# Changing a nanobody against a PAS domain-containing protein

The target was a PAS domain-containing protein from Pseudomonadaceae.

Target sequence: MDAIKQTLAILYTDSTGVITEVSSTLCLMLAYNARQLCGYHCSQLLVRGEEKATFRNLLGNFPITEKRQGYVQAVRGDSSLIWLDVTCIPLISLEGSHHKTLSIIKDGTSFMKQHRQLQNFMRANLDKL

Starting nanobody, numbered sequentially along the chain: QVQLQESGGGLVQAGGSLRLSCAVSGIDLSKNSMYWYRQAPGKQRELVAIITIVNRIVYADSAKGRFTISRDNTKNTVYLQMDNLKPEDTAVYYCNALDGDESYWGQGTQVTVSS

The two are predicted to dock like this:
């Protein structure tokens, strides 16, 4: 348990999406401490531009019942922006009465920069056709 | 029930200033990030500014250096101070909040900047 928290950027939420626990690696990644994150809904740090559908499919409609993965943009504690690669995993008790979500978080900035560069290249070449 | 109501819009000459207000009821501003968006005729709604639950602030490039988002938790109100206004700032301005999974929008306030 503790070795995973020391290695991975993770957070836990309750069945309504409120953050109950965060790893130290995630705190460093986002430039927050745990007191600044715990007790708030996990969506409260997001940039919500064109990502409305992705937000609802990834970080909305709690409790989740199946694994989700996607990219979202968040505001770090120093006001900089970071793209996050988020994998959400439902943790349901054997009785079905307890719902938690484990989220595994990676820095998605390099991927999203490459994705934007590819989109710009495709648009420029379509204009030449 | 959550309600957001914008005010402070109007007609202003280029180079002028306006202060928009968003009165909030039914949610706790200390636990909710607040957003300003705008929509010009024929364009998609675009983000203008964010103020997060820990008072971190982000501006769209078009707003940096001219607009200031703030909030007053004692009045349960969010503000957008807009300075050095330009005709391209003409739009309906909306405030937005999240409460859990739900997203709430005001009805908007019209800002018109004449040249």
């Amino acid at each position: 348990m503790d070795a995973i928290k020391q290695t991975l950027a993770i957070l836990y939420t309750d069945s309504t999406g409120v953050i109950t626990e965060v790893s130290s690696t995630l705190c460093l990644m986002l430039a927050y401490n745990a007191r600044q994150l715990c007790g708030y809904h996990c969506s409260q740090l997001l940039v919500r531009g064109e990502e409305k559908a992705t937000f609802r499919n990834l970080l909305g409609n709690f409790p989740i019942t199946e694994k989700r993965q996607g990219y979202v943009q968040a505001v770090r504690g120093d006001s900089s922006l970071i793209w996050l690669d988020v994998t959400c995993i439902p943790l349901i008790s054997l009785e079905g009465s307890h719902h938690k979500t484990l989220s595994i978080i990676k820095d998605g900035t390099s991927f999203m920069k490459q994705h934007r560069q590819l989109q710009n290249f495709m648009r420029a070449n379509l204009d030449k056709l | 029930q959550v309600q957001l109501q914008e005010s402070g819009g109007g007609l202003v000459q280029a180079g002028g200033s306006l202060r928009l207000s968003c009165a909030v009821s039914g949610i706790d501003l200390s636990k909710n990030s607040m957003y300003w968006y705008r929509q010009a005729p024929g364009k998609q709604r675009e983000l203008v500014a964010i103020i997060t639950i820990v008072n971190r602030i982000v501006y769209a490039d078009s707003a940096k250096g001219r607009f200031t988002i703030s909030r007053d938790n004692t009045k349960n109100t969010v503000y957008l101070q807009m300075d050095n206004l330009k005709p391209e700032d003409t739009a309906v301005y909306y405030c937005n909040a999240l409460d859990g999974d739900e997203s709430y929008w005001g009805q908007g306030t019209q800002v018109t900047v004449s040249s």

Every structure and binding effect described here was predicted by computation, not measured.

## Round 1: S30D, V54E and D101E

At a glance, S30D, V54E and D101E seemed to hurt predicted binding badly. In the starting design, binder S30 had grazed target Y40, and binder V54 had rested against target Y32 and Q36. Binder D101, in CDR3, had hydrogen-bonded to the backbone of target N61 and F62.

The variant could not be placed reliably on the target. Putting a charge where valine had met an aromatic ring may have been costly, but the three changes were not separated.

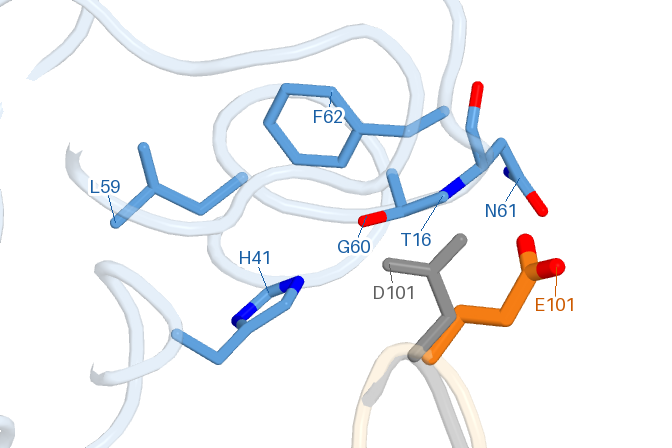
D101E, with the variant laid onto the earlier pose, showing the old side chain in gray, the new one in orange and target T16, H41, L59, G60, N61 and F62 in blue. Only one of the repeated predictions is pictured each time, with dashes for its possible hydrogen bonds; the text goes by what most predictions agree on, which may be fewer bonds.

## Round 2: T52A

Consider T52A, which improved predicted binding. This CDR2 residue lay against target V75 both before and after the change, so the contacts alone did not explain the gain. Alanine lacks threonine's hydroxyl and branch, and may have fitted more comfortably beside a nonpolar valine. T52A was carried forward in the new incumbent.

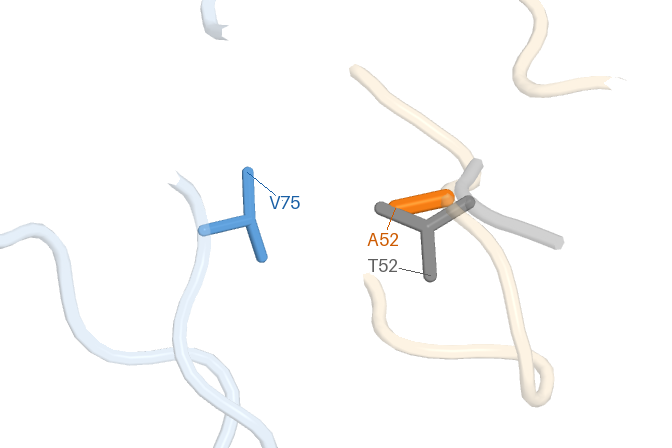
T52A beside target V75.

## Round 3: I53F and L98V

This round evaluated I53F with L98V, and the result was modelled as a far looser binder than the incumbent. Binder I53, in CDR2, had nestled among target Y32, Y40 and L45. Binder L98, in CDR3, had touched target S43 and R48 and made a backbone hydrogen bond to Q44.

No dependable complex emerged. Both replacements were hydrophobic, so shape was the likelier problem: phenylalanine may have been too bulky, valine too short, or both.

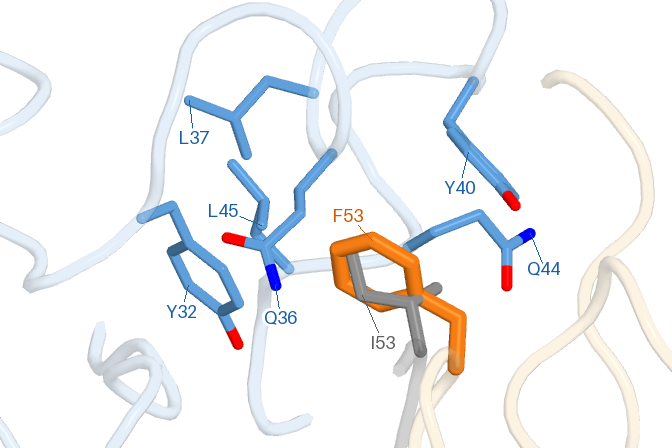
I53F among target Y32, Q36, L37, Y40, Q44 and L45.

## Round 4: I53E, D99V and G100R

Following I53E, D99V and G100R, the nanobody was predicted to bind much more weakly. In CDR3, binder D99 had only brushed target Q44, while the backbone of binder G100 had hydrogen-bonded to target S43.

The variant's position on the target was uncertain. Glutamate would pay to shed water in the hydrophobic setting of binder I53, and losing glycine could have strained CDR3, though neither explanation was tested alone.

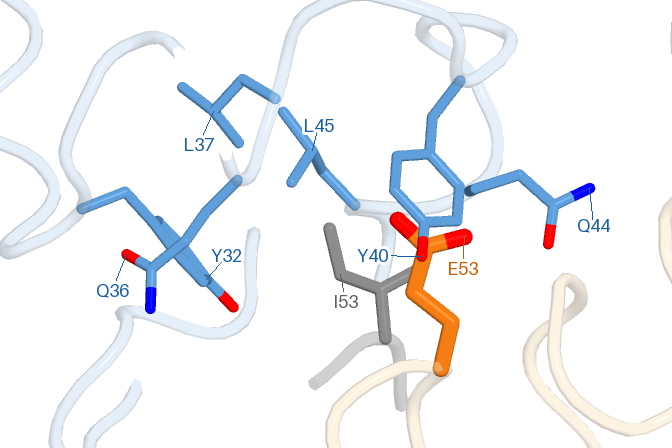
I53E, with the variant laid onto the earlier pose, near target Y32, Y40, Q44 and L45.

## Round 5: I53P

On a quick look, I53P seemed very damaging to predicted binding. The incumbent's contacts from binder I53 to target Y32, Y40 and L45 gave way to a complex that could not be modelled with confidence. Proline reaches less far than isoleucine and restricts the backbone, so it may have spoiled both the packing and the shape of CDR2.

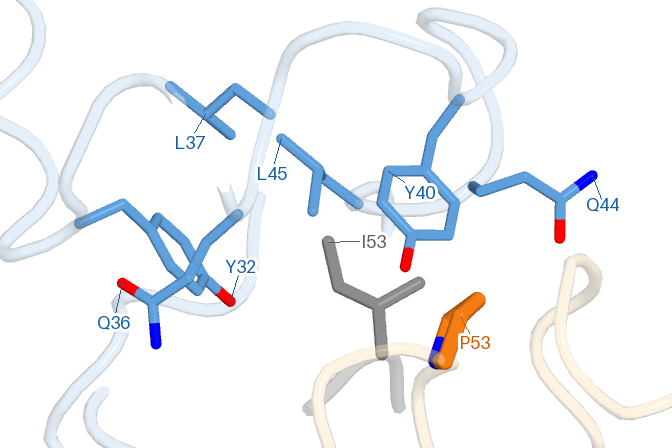
I53P with target Y32, Q36, L37, Y40, Q44 and L45.

## Round 6: I53V

Take I53V, which sharply worsened computed binding. Valine is just one carbon smaller than isoleucine, yet no reliable docking remained. Because the change came alone and preserved both branching and hydrophobicity, it suggested that isoleucine's full reach toward target Y32, Y40 and L45 mattered. The incumbent still carried only T52A.

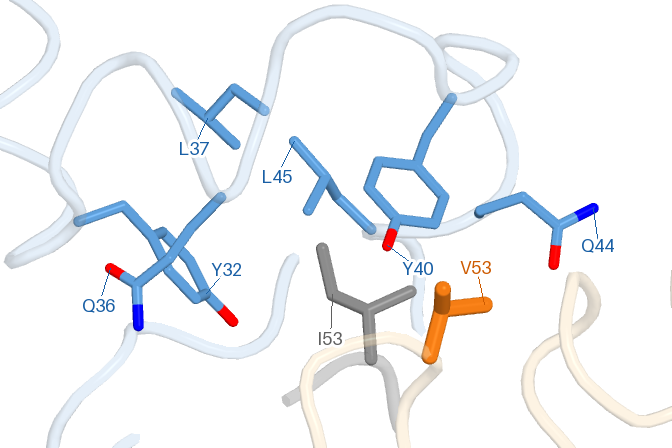
I53V amid target Y32, Q36, L37, Y40, Q44 and L45.

## Round 7: I57T and D101W

Under evaluation were I57T and D101W, which gave a tighter predicted binder than the incumbent. Binder position 57, in CDR2, only skimmed target S79 with either residue. Binder D101 had touched target G60 and hydrogen-bonded to the backbone of N61 and F62, whereas the tryptophan lay against target H41, C42, S43, F55, R56 and L59.

A broad ring suits such a partly hydrophobic, mostly helical surface. That made D101W the likelier contributor, although it was never tried alone. Both changes were kept.

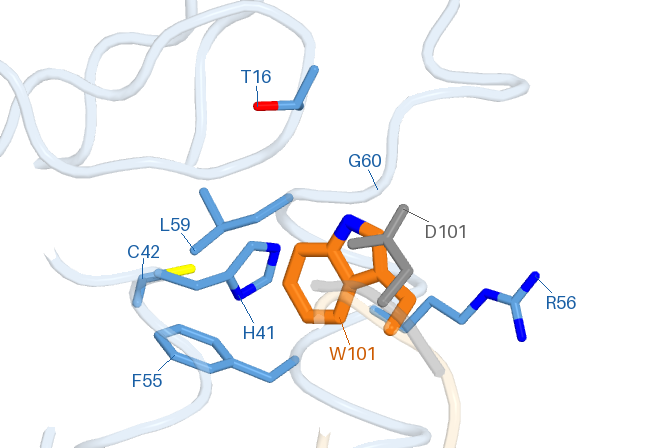
D101W with target T16, H41, C42, F55, R56, L59 and G60.

## Round 8: K31R, Y35W and V54W

After K31R, Y35W and V54W, the nanobody was expected to bind more strongly. In CDR1, binder K31 had made only glancing contact with target Y40 and Q44, while arginine leaned on Y40 and hydrogen-bonded to the target's G39 backbone. Binder Y35 had hydrogen-bonded to the backbone of target L46, while tryptophan covered L46 and V47 and bonded to the V47 backbone.

In CDR2, binder W54 kept valine's contacts with target Y32 and Q36, adding Y40 and a hydrogen bond to the Q36 backbone. Each new residue thus combined packing with a bond to the target's main chain, a plausible basis for the shared gain. All three joined the incumbent.

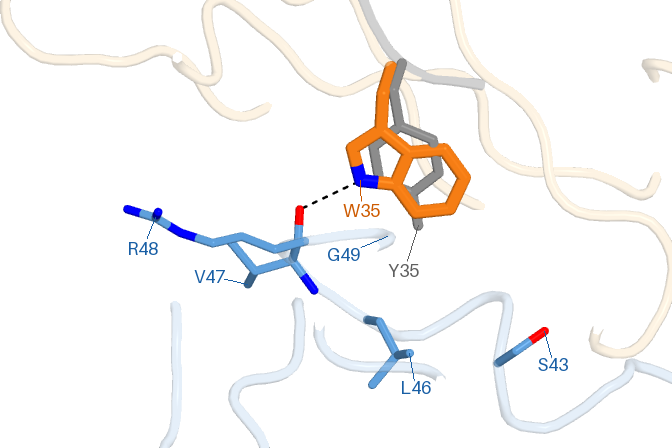
Y35W beside target S43, L46, V47, R48 and G49.

## Round 9: S33T and E102D

In brief, S33T with E102D seemed about neutral for predicted binding. In CDR1, binder T33 preserved serine's hydrogen bonds with target Q44 and added packing there. In CDR3, the shorter D102 gave up glutamate's salt bridge to target R56 and merely grazed target K52.

Elsewhere, binder W35 reached target G49 and binder W101 pressed on target K52, but binder I53 left target L45. Gains and losses may have cancelled, and the incumbent stayed.

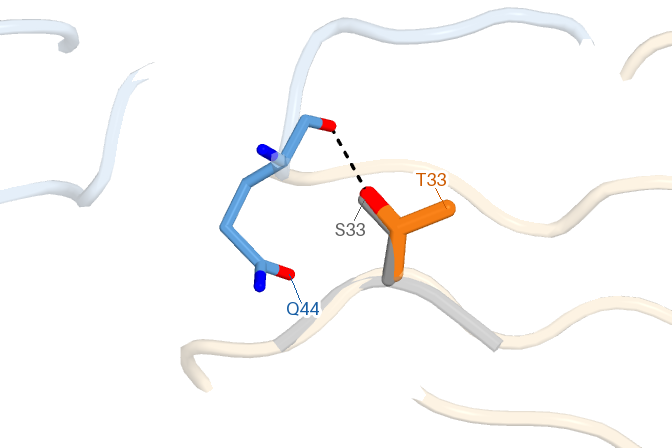
S33T next to target Q44.

## Round 10: I53P, W54H and S103D

Consider I53P, W54H and S103D, which together worsened predicted binding. Binder P53 touched target Y40 and Q44 but no longer Y32 or L45. Binder H54 retained the bond to the target's Q36 backbone, yet also lost Y32. Binder A52 slipped off target V75, and binder L98 lost its contacts with target S43 and Q44.

In CDR3, binder D103 added a salt bridge to target K52, which serine had simply touched. Any benefit was apparently outweighed by the losses, and none of the changes was kept.

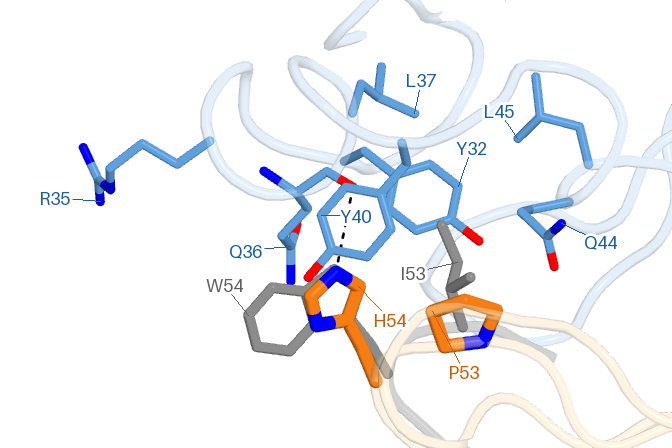
I53P and W54H with target Y32, R35, Q36, L37, Y40, Q44 and L45.

## Round 11: I50Y, G100E and W101D

The changes evaluated were I50Y, G100E and W101D, and the computed binding was far looser than the incumbent's. Binder I50, in CDR2, had rested on target V47, binder G100 had bonded through its backbone to target S43, and binder W101 had covered the patch around target F55 and L59.

No trustworthy arrangement was found. Returning to aspartate presumably sacrificed the ring's packing, but earlier designs had docked with D101, so the larger residues at binder positions 50 and 100 may also have contributed.

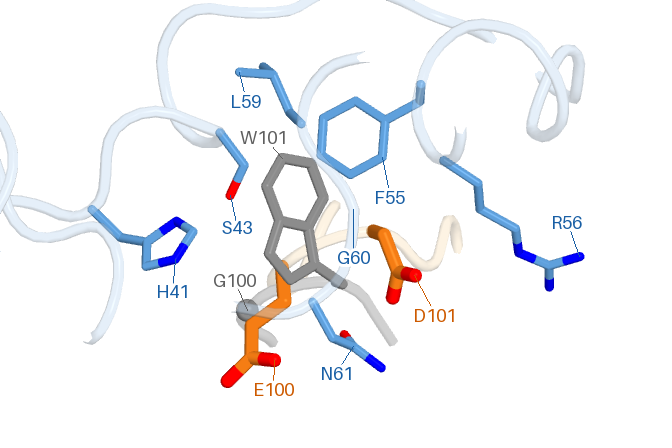
W101D and G100E near target H41, S43, F55, R56, L59, G60 and N61.

## Round 12: R31G

Following R31G, the nanobody was predicted to bind about as strongly as before. Glycine lost the hydrogen bond to target G39 and scarcely reached target Y40. Binder W35 also lost its packing on target V47, and binder L98 and W101 lost contacts with target K52.

These losses did not explain the neutral result, which suggested that the arginine contributed less than its contacts implied. The incumbent retained R31.

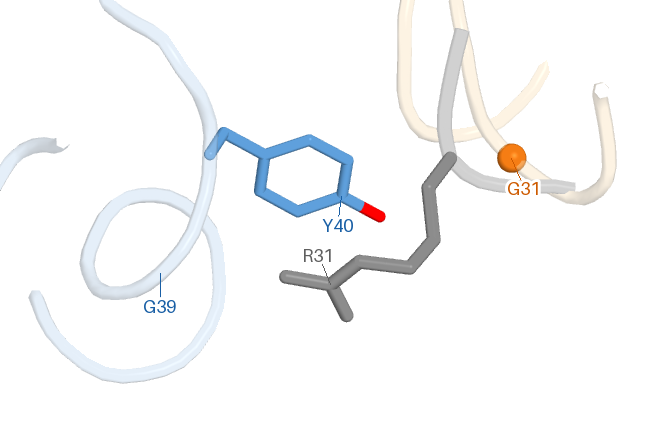
R31G beside target G39 and Y40.

## Round 13: S33E

A quick pass on S33E showed a large drop in predicted binding. Binder S33 had held target Q44 through hydrogen bonds involving each residue's backbone, and the variant had no convincing placement. Such bonds draw the chains close together. There had been room for threonine in round 9, but probably not for a long, charged glutamate.

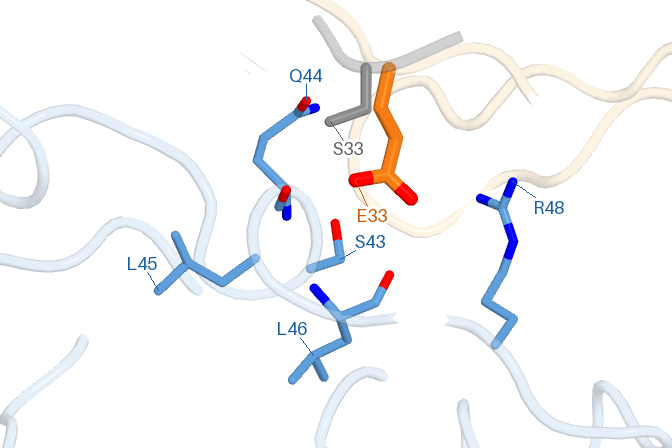
S33E with target S43, Q44, L45, L46 and R48.

## Round 14: S33I, A52P and V58I

Take S33I, A52P and V58I, which greatly worsened modelled binding. Binder I33 touched target Q44 and still bonded to it through its own backbone but, lacking a hydroxyl, lost the bond to the Q44 backbone. Binder P52 left target V75 without finding a stable partner. Binder I58, in CDR2, kept target V75 but traded L81 for S79.

Despite some new contacts elsewhere, binder I53 lost target Y32 and L45, and binder W54 lost its bond to target Q36. CDR2 may have shifted, though no single change could be blamed.

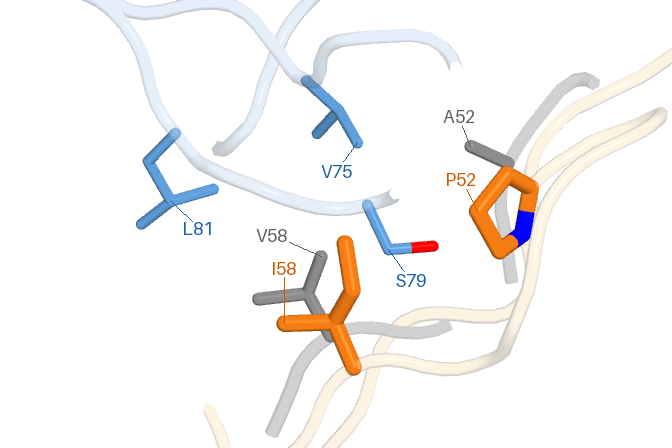
V58I and A52P near target V75, S79 and L81.

## Round 15: I53V and R56Y

This round evaluated I53V with R56Y, yielding a far looser predicted binder than the incumbent. Binder V53 kept target Y40 but lost Y32 and L45. Binder R56, in CDR2, had touched target G77 and S79 and bonded to the G77 backbone. Tyrosine spread farther, onto target Y32, V75 and R76, and bonded instead to Y32 and the V75 backbone.

Meanwhile, binder S33 lost its bond to the target's Q44 backbone, and binder A52 left target V75. Given round 6, I53V was the likelier cause of the drop, and the tyrosine's wider contacts did not rescue the pair.

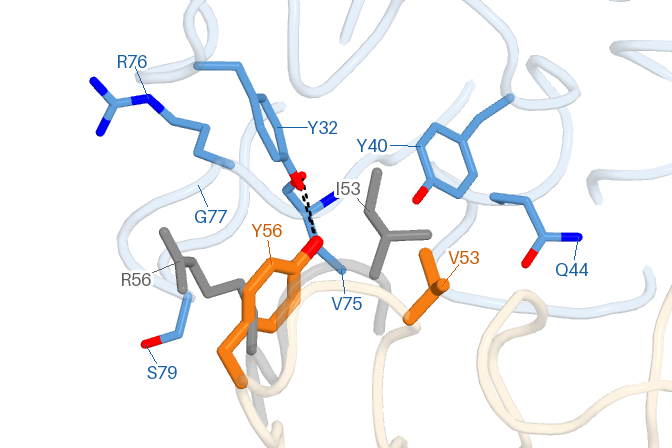
R56Y and I53V with target Y32, Y40, Q44, V75, R76, G77 and S79.

## The resulting design

The best design overall was the incumbent from round 8, carrying K31R, Y35W, T52A, V54W, I57T and D101W. It was predicted to bind far better than the starting nanobody, and its interface was modelled with confidence.

Final sequence: QVQLQESGGGLVQAGGSLRLSCAVSGIDLSRNSMWWYRQAPGKQRELVAIIAIWNRTVYADSAKGRFTISRDNTKNTVYLQMDNLKPEDTAVYYCNALDGWESYWGQGTQVTVSS

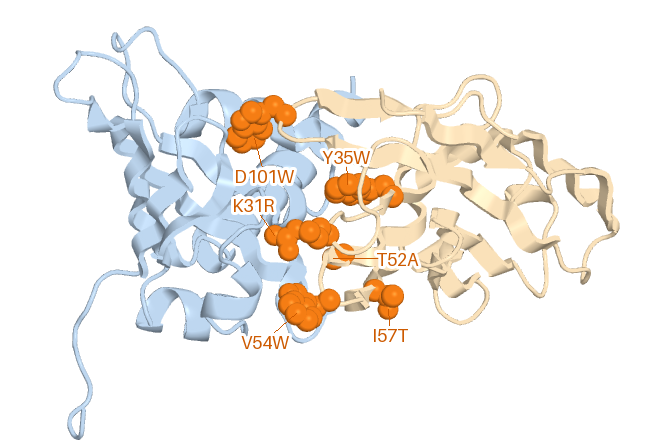
The whole final complex, with the target in pale blue, the binder in pale orange and the side chains that differ from the start as orange spheres.

## What this target wants from a binder

The predictions most clearly favored isoleucine at binder position 53, against target Y32, Y40 and L45. Every variant that replaced it fared worse, including valine and proline tried alone. They also favored a small alanine at binder position 52, beside target V75, and a small hydroxyl-bearing residue at binder position 33 to bond with target Q44.

Around that core, the favored design had tryptophan at binder position 35 over target L46 and V47, at binder position 54 over target Y32, Q36 and Y40, and at binder position 101 over the patch including target H41, F55 and L59. Each arrived with other changes, so their individual worth remained uncertain. Binder position 31 appeared forgiving.

The predictions argued against glutamate at binder position 33 and, less directly, against acidic residues at the hydrophobic contacts, proline at binder position 52 and large charged replacements for binder G100. Added contacts elsewhere did not make up for disturbing the fit around binder I53.